# Side-chain changes in an antibody Fv modelled against a DUF4031 protein

The target was a bacterial DUF4031 domain-containing protein.

Target sequence, whose residues carry no prefix: MILTDKGGHLVSDTSLEELHGFAVHIGLRRSWFQGVRKRHPHYDLTTPRKRSQAVAAGAVVVSSKELVRRMKKITFKARLVI

Starting Fv, numbered sequentially along its heavy (H:) and light (L:) chains: VH: QVQLQESGPGLVKPSETLSLTCTVSGFSTSYYFIHWVRQAPGKGLEWLGVIFSADDTYYNTPFTSRLTISVDTSKNQFSLKLSSVTAADTAVYYCARATYLGLDHWGQGTLVTVSS VL: EIVLTQSPDFQSVTPKEKVTITCRASQSVFNFLHWYQQKPDQSPKLLIKHATTLQSGIPSRFSGSGSGTDFTLTINSLEAEDAATYYCQQSLEHPFTFGQGTKLEIK

Co-folded model of the target and the binder:
Amino acid sequence: MILTDKGGHLVSDTSLEELHGFAVHIGLRRSWFQGVRKRHPHYDLTTPRKRSQAVAAGAVVVSSKELVRRMKKITFKARLVI
Amino acid sequence: QVQLQESGPGLVKPSETLSLTCTVSGFSTSYYFIHWVRQAPGKGLEWLGVIFSADDTYYNTPFTSRLTISVDTSKNQFSLKLSSVTAADTAVYYCARATYLGLDHWGQGTLVTVSS
Amino acid sequence: EIVLTQSPDFQSVTPKEKVTITCRASQSVFNFLHWYQQKPDQSPKLLIKHATTLQSGIPSRFSGSGSGTDFTLTINSLEAEDAATYYCQQSLEHPFTFGQGTKLEIK
């Protein structure tokens, strides 16, 4: 599932592959991917237009607390390919 | 009910600008992104670019200096302009609707011939 | 850019036979690989999305398999209307790229 919060983070609770393909679909550049070293792999949605486009394409809005909780779950599945 | 249709002149002279319109219906242009793909006669498919909003586009590398893709959301119309054309730009041009899971609807295509 | 190489370029097949077409990516595209059918004088039609998922309205004789760099489109029991050119396409990164195509003809 692709998730986003009010801070404009875009993440996947499933895989980095899902996140990258979704990001490309809505026009994010691969070089904007960040946060792997901080165990928070994400893209930033820096404009209201891009946030709207992400939600329209299927990103689910959650609280930042819930987003962090789901990212910890992916980290425990560290065998997922980056 | 989802429809895309390309239109424009069938013949363009070398060095001039190829100009096409894609008219869409049956879906929201705020939620689906339009890609352009071309196919030279007897050849394979070549991806040209995509538009995400009026000022947010991505063009395939060989076309970055010659290609402009634009949208008029009030008319559900997308436009493609390719400048300085040569015979190598002769192709059928398609517009296609993208989902996260691929290009799920395509226009019927329009042949553009670049000839003196 | 990610190069997709299909095999074979051309195949002449008898109806009711099983047909396999391969697509190899120059780097991993994970499951962001789609298959299209293009009949003569028609626009491409999406067959298989995300390597394995059949598009709505596509006959069940079509299937896709693979992930990463190696993908296969299978037609179980070929029908005459399946004479077409088949393309793979990756959507992992811009620019999107297509394989060179595989043309199937009916004997």

All structures and outcomes here were predicted rather than measured, and real binding may differ.

## 1. H:Y31W + L:F32H

H:Y31W + L:F32H came out far behind the starting design in the prediction. H:Y31 had rested against A56, and L:F32 against E17, E18 and G21. The variant could not be placed reliably, so keeping rings at both positions was apparently not enough.

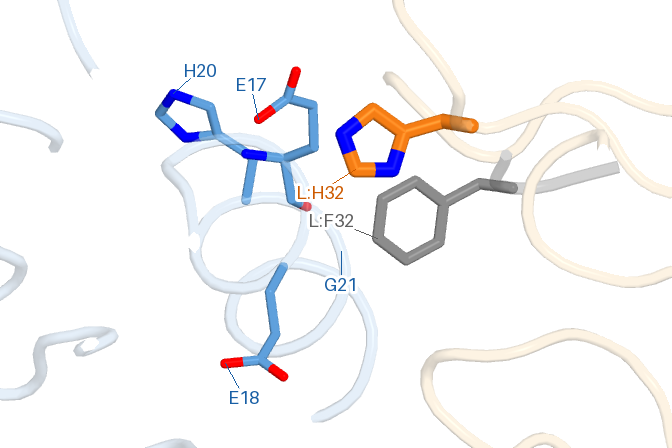
L:F32H near E17, E18, H20 and G21, with the old side chain gray, the new one orange and target residues blue. Each close-up shows one of several predicted models, with close polar atoms joined by dashes; the text counts only contacts that most of the models share.

## 2. H:Y100M

H:Y100M reduced predicted binding. In CDR-H3, the tyrosine had lain against G21, F22 and H25 and hydrogen-bonded to the E18 backbone. Methionine gave no dependable pose, perhaps because a flexible chain replaces a broad, flat ring poorly.

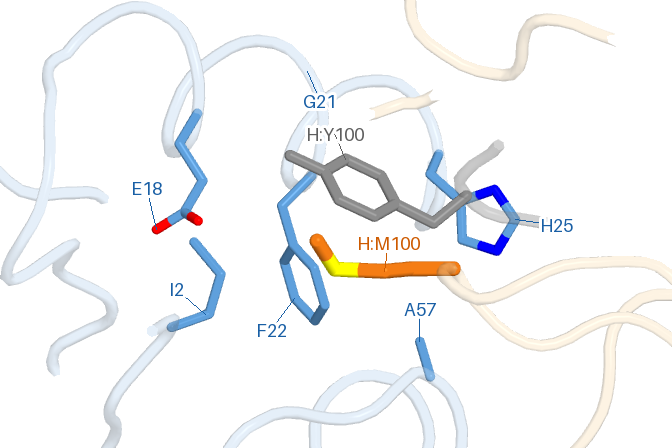
H:Y100M beside E18, G21, F22 and H25.

## 3. L:F30R + L:E93M

With L:F30R + L:E93M, predicted binding was greatly reduced. L:F30 had packed against E17, while L:E93 had only grazed V24. Arginine might have been expected to pair with E17, but no trustworthy pose emerged to support that or to show which change was responsible.

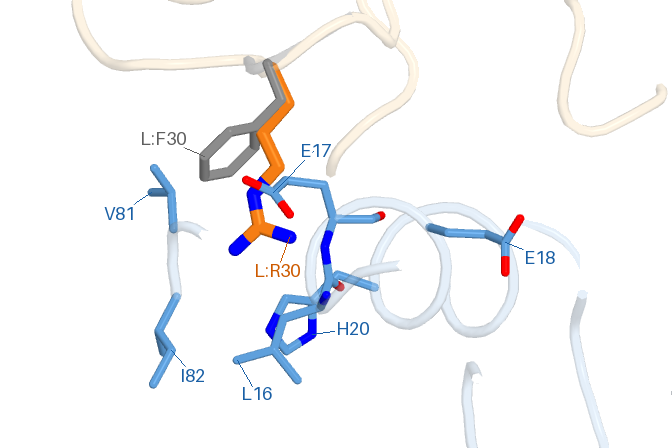
L:F30R, laid onto the earlier design's pose, near E17, E18 and H20.

## 4. H:S53D + H:A98G

The prediction put H:S53D + H:A98G far behind the start. H:S53 had touched and hydrogen-bonded to R49, and H:A98 had lightly brushed H25. Aspartate can pair with arginine, whereas glycine can loosen a loop, but the variant's placement was too uncertain to show either effect.

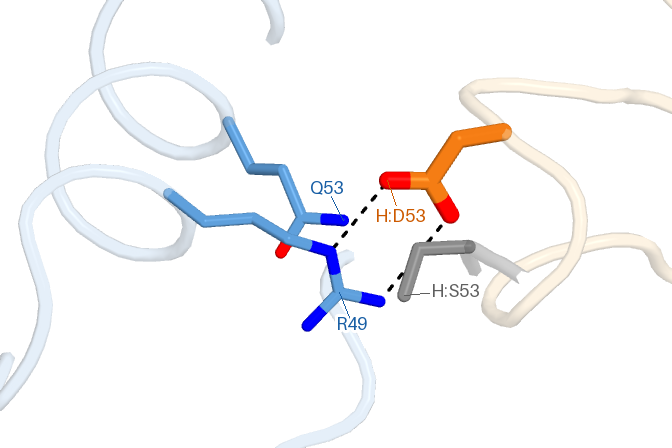
H:S53D with R49 and Q53.

## 5. H:T57E

H:T57E improved predicted binding and was carried forward into the working design. Both residues at this CDR-H2 position made only marginal contact with R29. Longer-range attraction between glutamate and arginine was plausible, although the contacts themselves did not explain the gain.

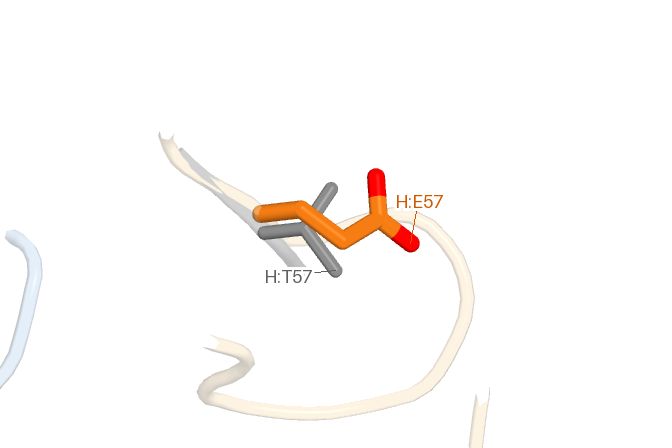
H:T57E, with no target residue close enough to draw.

## 6. H:F52Q

H:F52Q fell far behind the working design in the prediction. The phenylalanine had covered I26 and G27 and made a backbone hydrogen bond with Q53. Glutamine yielded no reliable pose, suggesting that this patch needed a nonpolar surface that an amide could not supply.

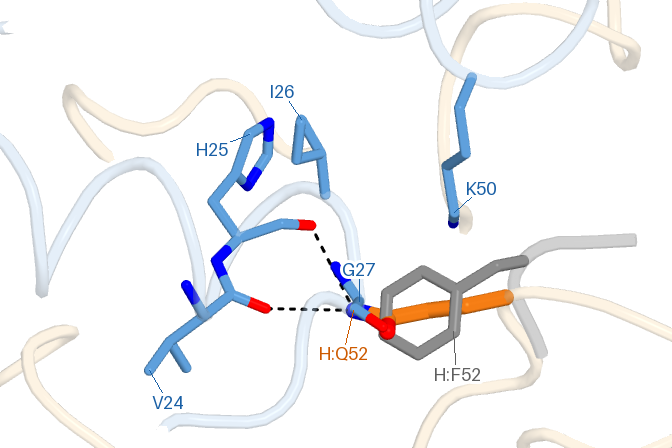
H:F52Q near H25, I26 and G27.

## 7. H:Y31T + L:S91H

Predicted binding dropped sharply with H:Y31T + L:S91H. The first change removed the ring that had met A56, and the second added bulk where serine had skimmed V24. Lost packing or crowding could each have contributed, but the complex was too uncertain to tell.

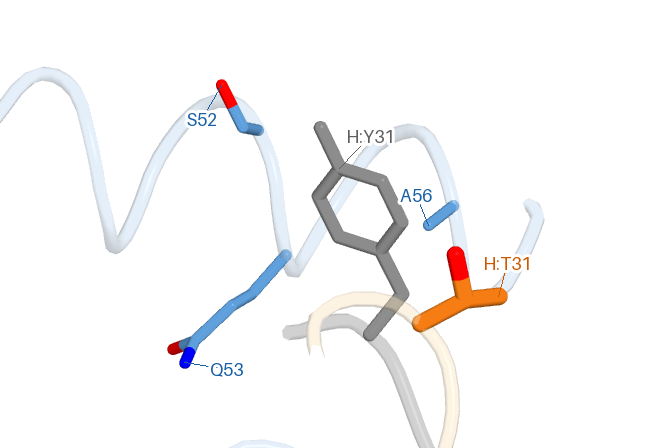
H:Y31T, laid onto the earlier design's pose, with S52, Q53 and A56.

## 8. H:F33I + H:T99N

H:F33I + H:T99N came out behind in the prediction. H:F33 had packed against H25, I26 and Q53, all of which isoleucine scarcely reached. H:N99 also lacked the backbone hydrogen bond that threonine had made with H25. Both changes thinned the contact around that histidine, so neither could be blamed alone.

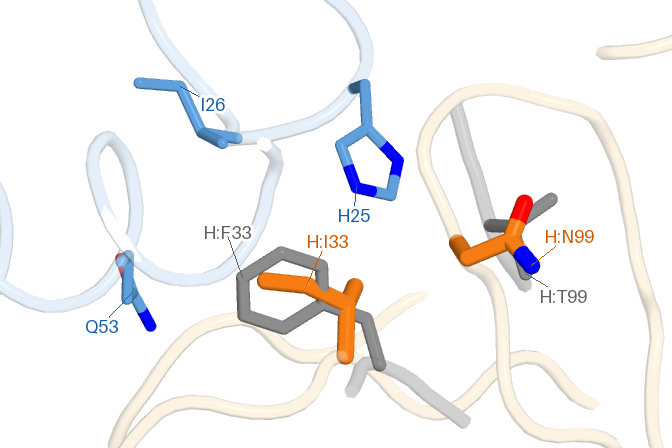
H:F33I + H:T99N beside H25, I26 and Q53.

## 9. H:S53D + L:L92Y

H:S53D + L:L92Y greatly improved predicted binding, and both changes joined H:T57E in the working design. H:D53 kept serine's packing against R49 and added a salt bridge to it. In CDR-L3, leucine had hardly reached V24 and R30, whereas tyrosine lay against E17, H20 and R30 and made a backbone hydrogen bond with R30.

Charge pairing and broader packing may both have helped. The result also suggested that H:A98G had been the liability in variant 4, although the backgrounds differed.

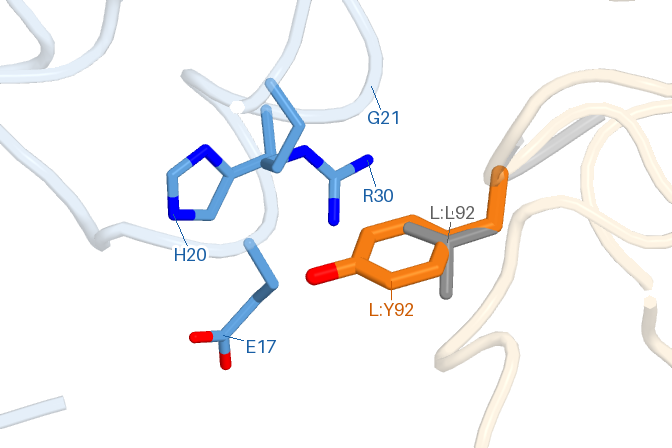
L:L92Y with E17, H20, G21 and R30.

## 10. H:F33Y + H:Y100F

Predicted binding was reduced by H:F33Y + H:Y100F. H:Y33 retained the packing against H25, I26 and Q53 and gained a hydrogen bond to Q53. H:F100 kept the contacts with F22 and H25 and added G21. These contacts did not account for the decline, a reminder that an extra hydrogen bond need not bring a net gain.

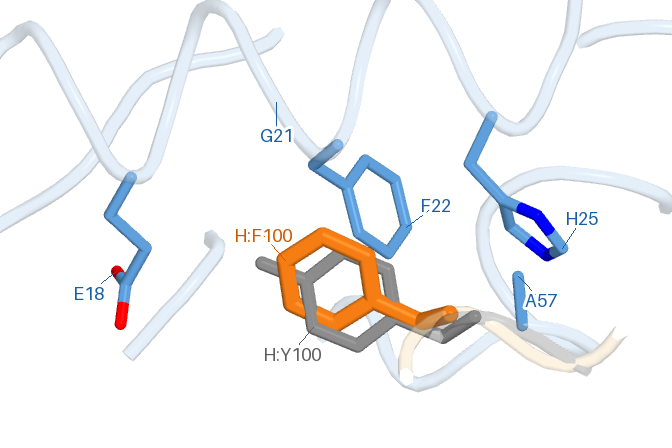
H:Y100F near G21, F22 and H25.

## 11. H:Y100W + L:S91T

H:Y100W + L:S91T came out ahead in the prediction, and the working design took on both changes. Tryptophan kept the packing against F22 and H25 and extended it to I2 and E18, though the backbone hydrogen bond with H25 was lost. L:T91, like serine, only brushed G21 and V24. The larger ring offered a plausible explanation, but its effect was not isolated.

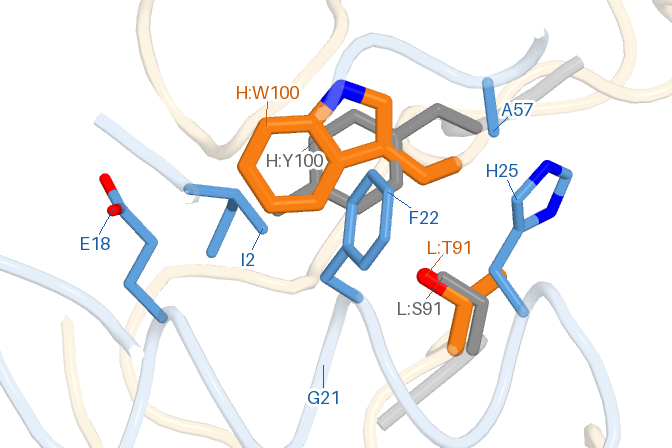
H:Y100W + L:S91T with I2, E18, G21, F22 and H25.

## 12. H:W100Q + L:F30Y

H:W100Q + L:F30Y strongly reduced predicted binding. Glutamine still met F22 and H25 but lost I2 and E18, while L:Y30 touched E17 as phenylalanine had. Elsewhere, L:F32 lost E18 and H:E57 gained a backbone hydrogen bond with R29. The diminished aromatic packing probably outweighed that bond.

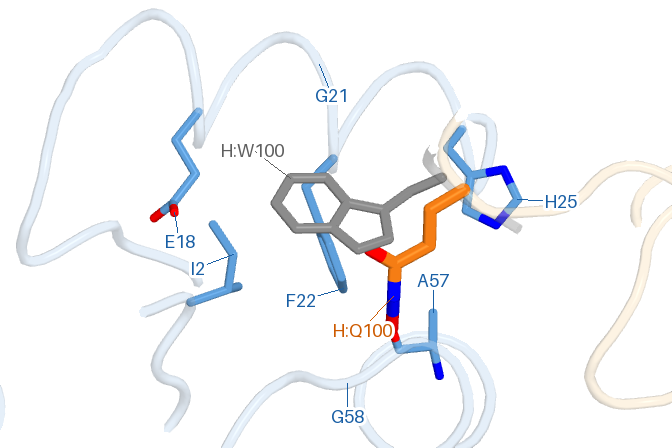
H:W100Q beside I2, E18, F22 and H25.

## 13. H:S30P

H:S30P left predicted binding essentially unchanged and was not kept. Serine in this CDR-H1 position had made no consistent contact, and proline merely grazed R49. H:Y31 gained packing against R49 and Q53, and H:D56 a salt bridge with R29, but H:T99 lost its backbone hydrogen bond with H25. These shifts may have cancelled out.

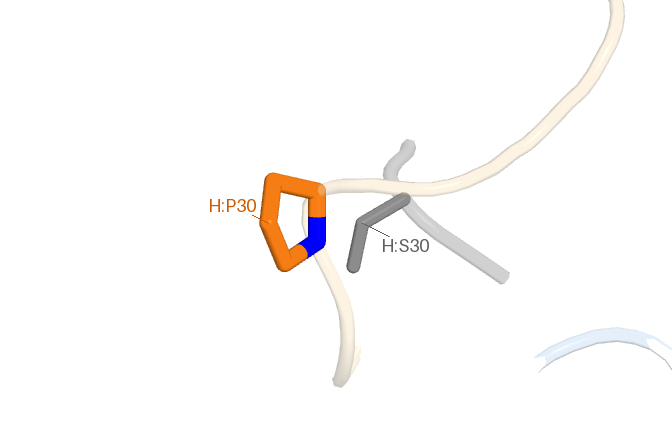
H:S30P, with no target residue near enough to show.

## 14. H:D53E + L:Y92S

The prediction placed H:D53E + L:Y92S behind the working design. Glutamate preserved the packing and salt bridge with R49. Serine, however, gave up tyrosine's contacts with E17, H20 and R30 and only skimmed V24. This pointed to the missing ring, without excluding a cost from the longer acid.

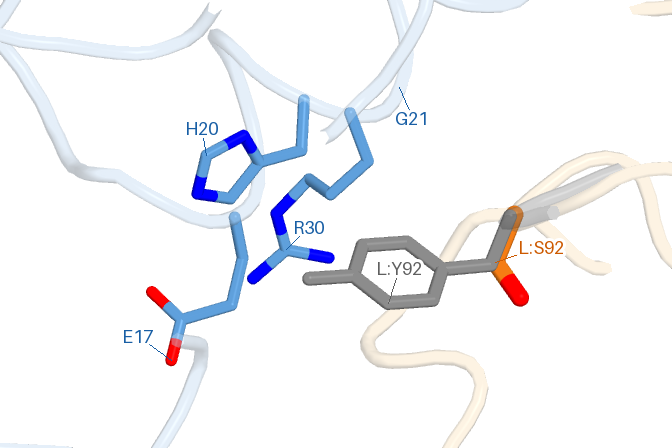
L:Y92S near E17, H20, G21 and R30.

## 15. L:Y92R

On its own, L:Y92R reduced predicted binding. Packing against E17 and H20 and the backbone hydrogen bond with R30 gave way to a positive charge close to R30. H:W100 also lost contact with I2. Repulsion between the arginines probably compounded the loss of the ring.

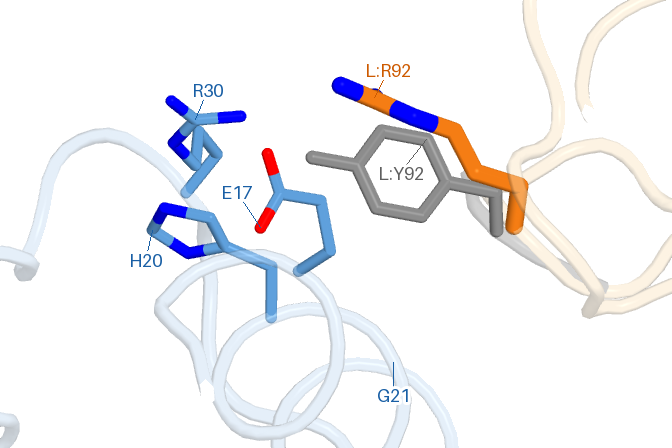
L:Y92R with E17, H20, G21 and R30.

## 16. H:W100S + L:Y92N

H:W100S + L:Y92N came out far behind in the prediction. Small polar residues replaced the rings that had covered I2, E18, F22 and H25 from the heavy chain and E17 and H20 from the light chain. No credible pose remained, consistent with the loss of both packing surfaces.

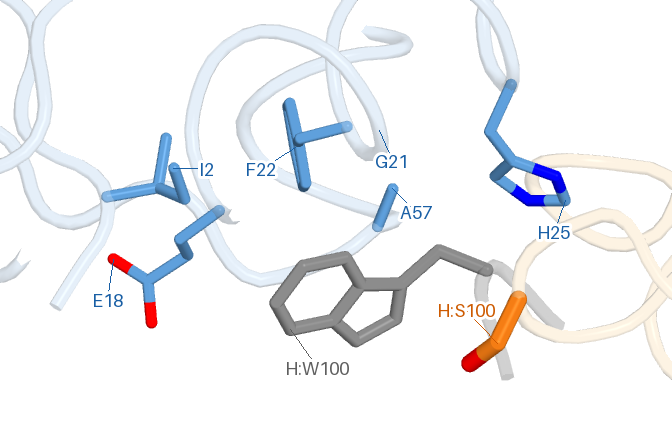
H:W100S beside I2, E18, F22 and H25.

## 17. H:A98L + L:Y92F

With H:A98L + L:Y92F, predicted binding was reduced. Leucine packed against H25, which alanine had only brushed, and phenylalanine kept H20 and the R30 backbone bond but lost E17. H:T99 lost its bond with H25, and H:W100 exchanged I2 and E18 for G21. Added bulk may have displaced CDR-H3, though the missing hydroxyl could also have mattered.

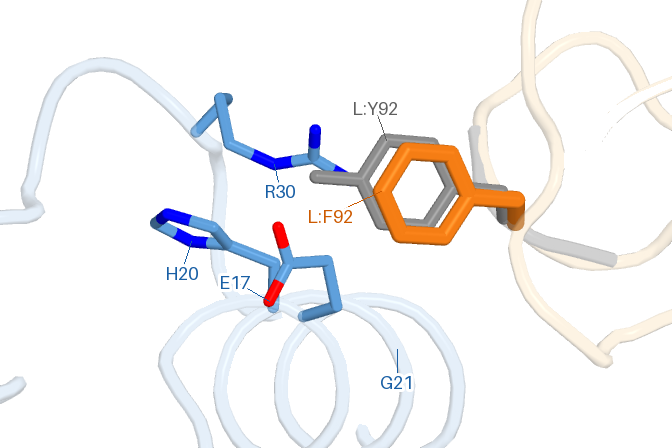
L:Y92F near E17, H20, G21 and R30.

## 18. H:Y58F + L:T91V

H:Y58F + L:T91V trailed the working design in the prediction. Neither H:Y58 nor its replacement made steady contact, and L:V91 kept a faint touch on V24 but not G21. Again H:T99 lost its H25 bond and H:W100 traded I2 and E18 for G21. Each change removed a hydroxyl, which may have supported the loops indirectly.

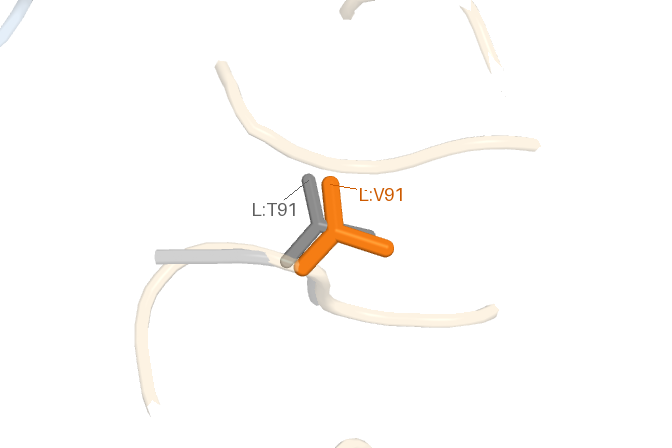
L:T91V, with no target residue within drawing range.

## The resulting design and the target's preferences

The best design overall was variant 11, which carried H:S53D + H:T57E + H:Y100W + L:S91T + L:L92Y. It came out far ahead of the start in the prediction, with a confidently modelled interface.

Final sequence: VH: QVQLQESGPGLVKPSETLSLTCTVSGFSTSYYFIHWVRQAPGKGLEWLGVIFDADDEYYNTPFTSRLTISVDTSKNQFSLKLSSVTAADTAVYYCARATWLGLDHWGQGTLVTVSS VL: EIVLTQSPDFQSVTPKEKVTITCRASQSVFNFLHWYQQKPDQSPKLLIKHATTLQSGIPSRFSGSGSGTDFTLTINSLEAEDAATYYCQQTYEHPFTFGQGTKLEIK

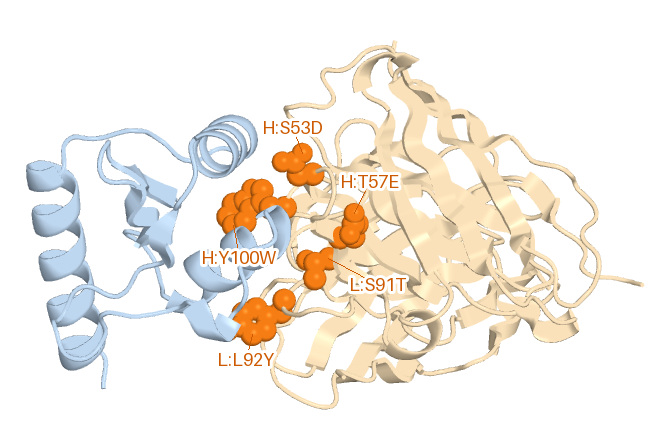
The whole final complex, with the target pale blue, the binder pale orange and side chains that differ from the start as orange spheres.

The predictions favored aromatic coverage of the target helix around E17 to I26. H:W100 spanned I2, E18, F22 and H25, while H:F33 and H:F52 covered H25 to G27. L:F30, L:F32 and L:Y92 gathered around E17, with the tyrosine also reaching H20 and R30. L:H94 and L:F96 met V24, and H:Y31 met A56.

Among polar features, the favored design paired an acid at H:53 with R49, placed glutamate at H:57 and retained the backbone hydrogen bond between H:T99 and H25. The predictions argued against replacing interface rings with smaller or flexible side chains, and against positive charge at L:92, beside R30. More tentatively, since the evidence came from paired changes, they favored keeping alanine at H:98 and a small hydroxyl-bearing residue at L:91.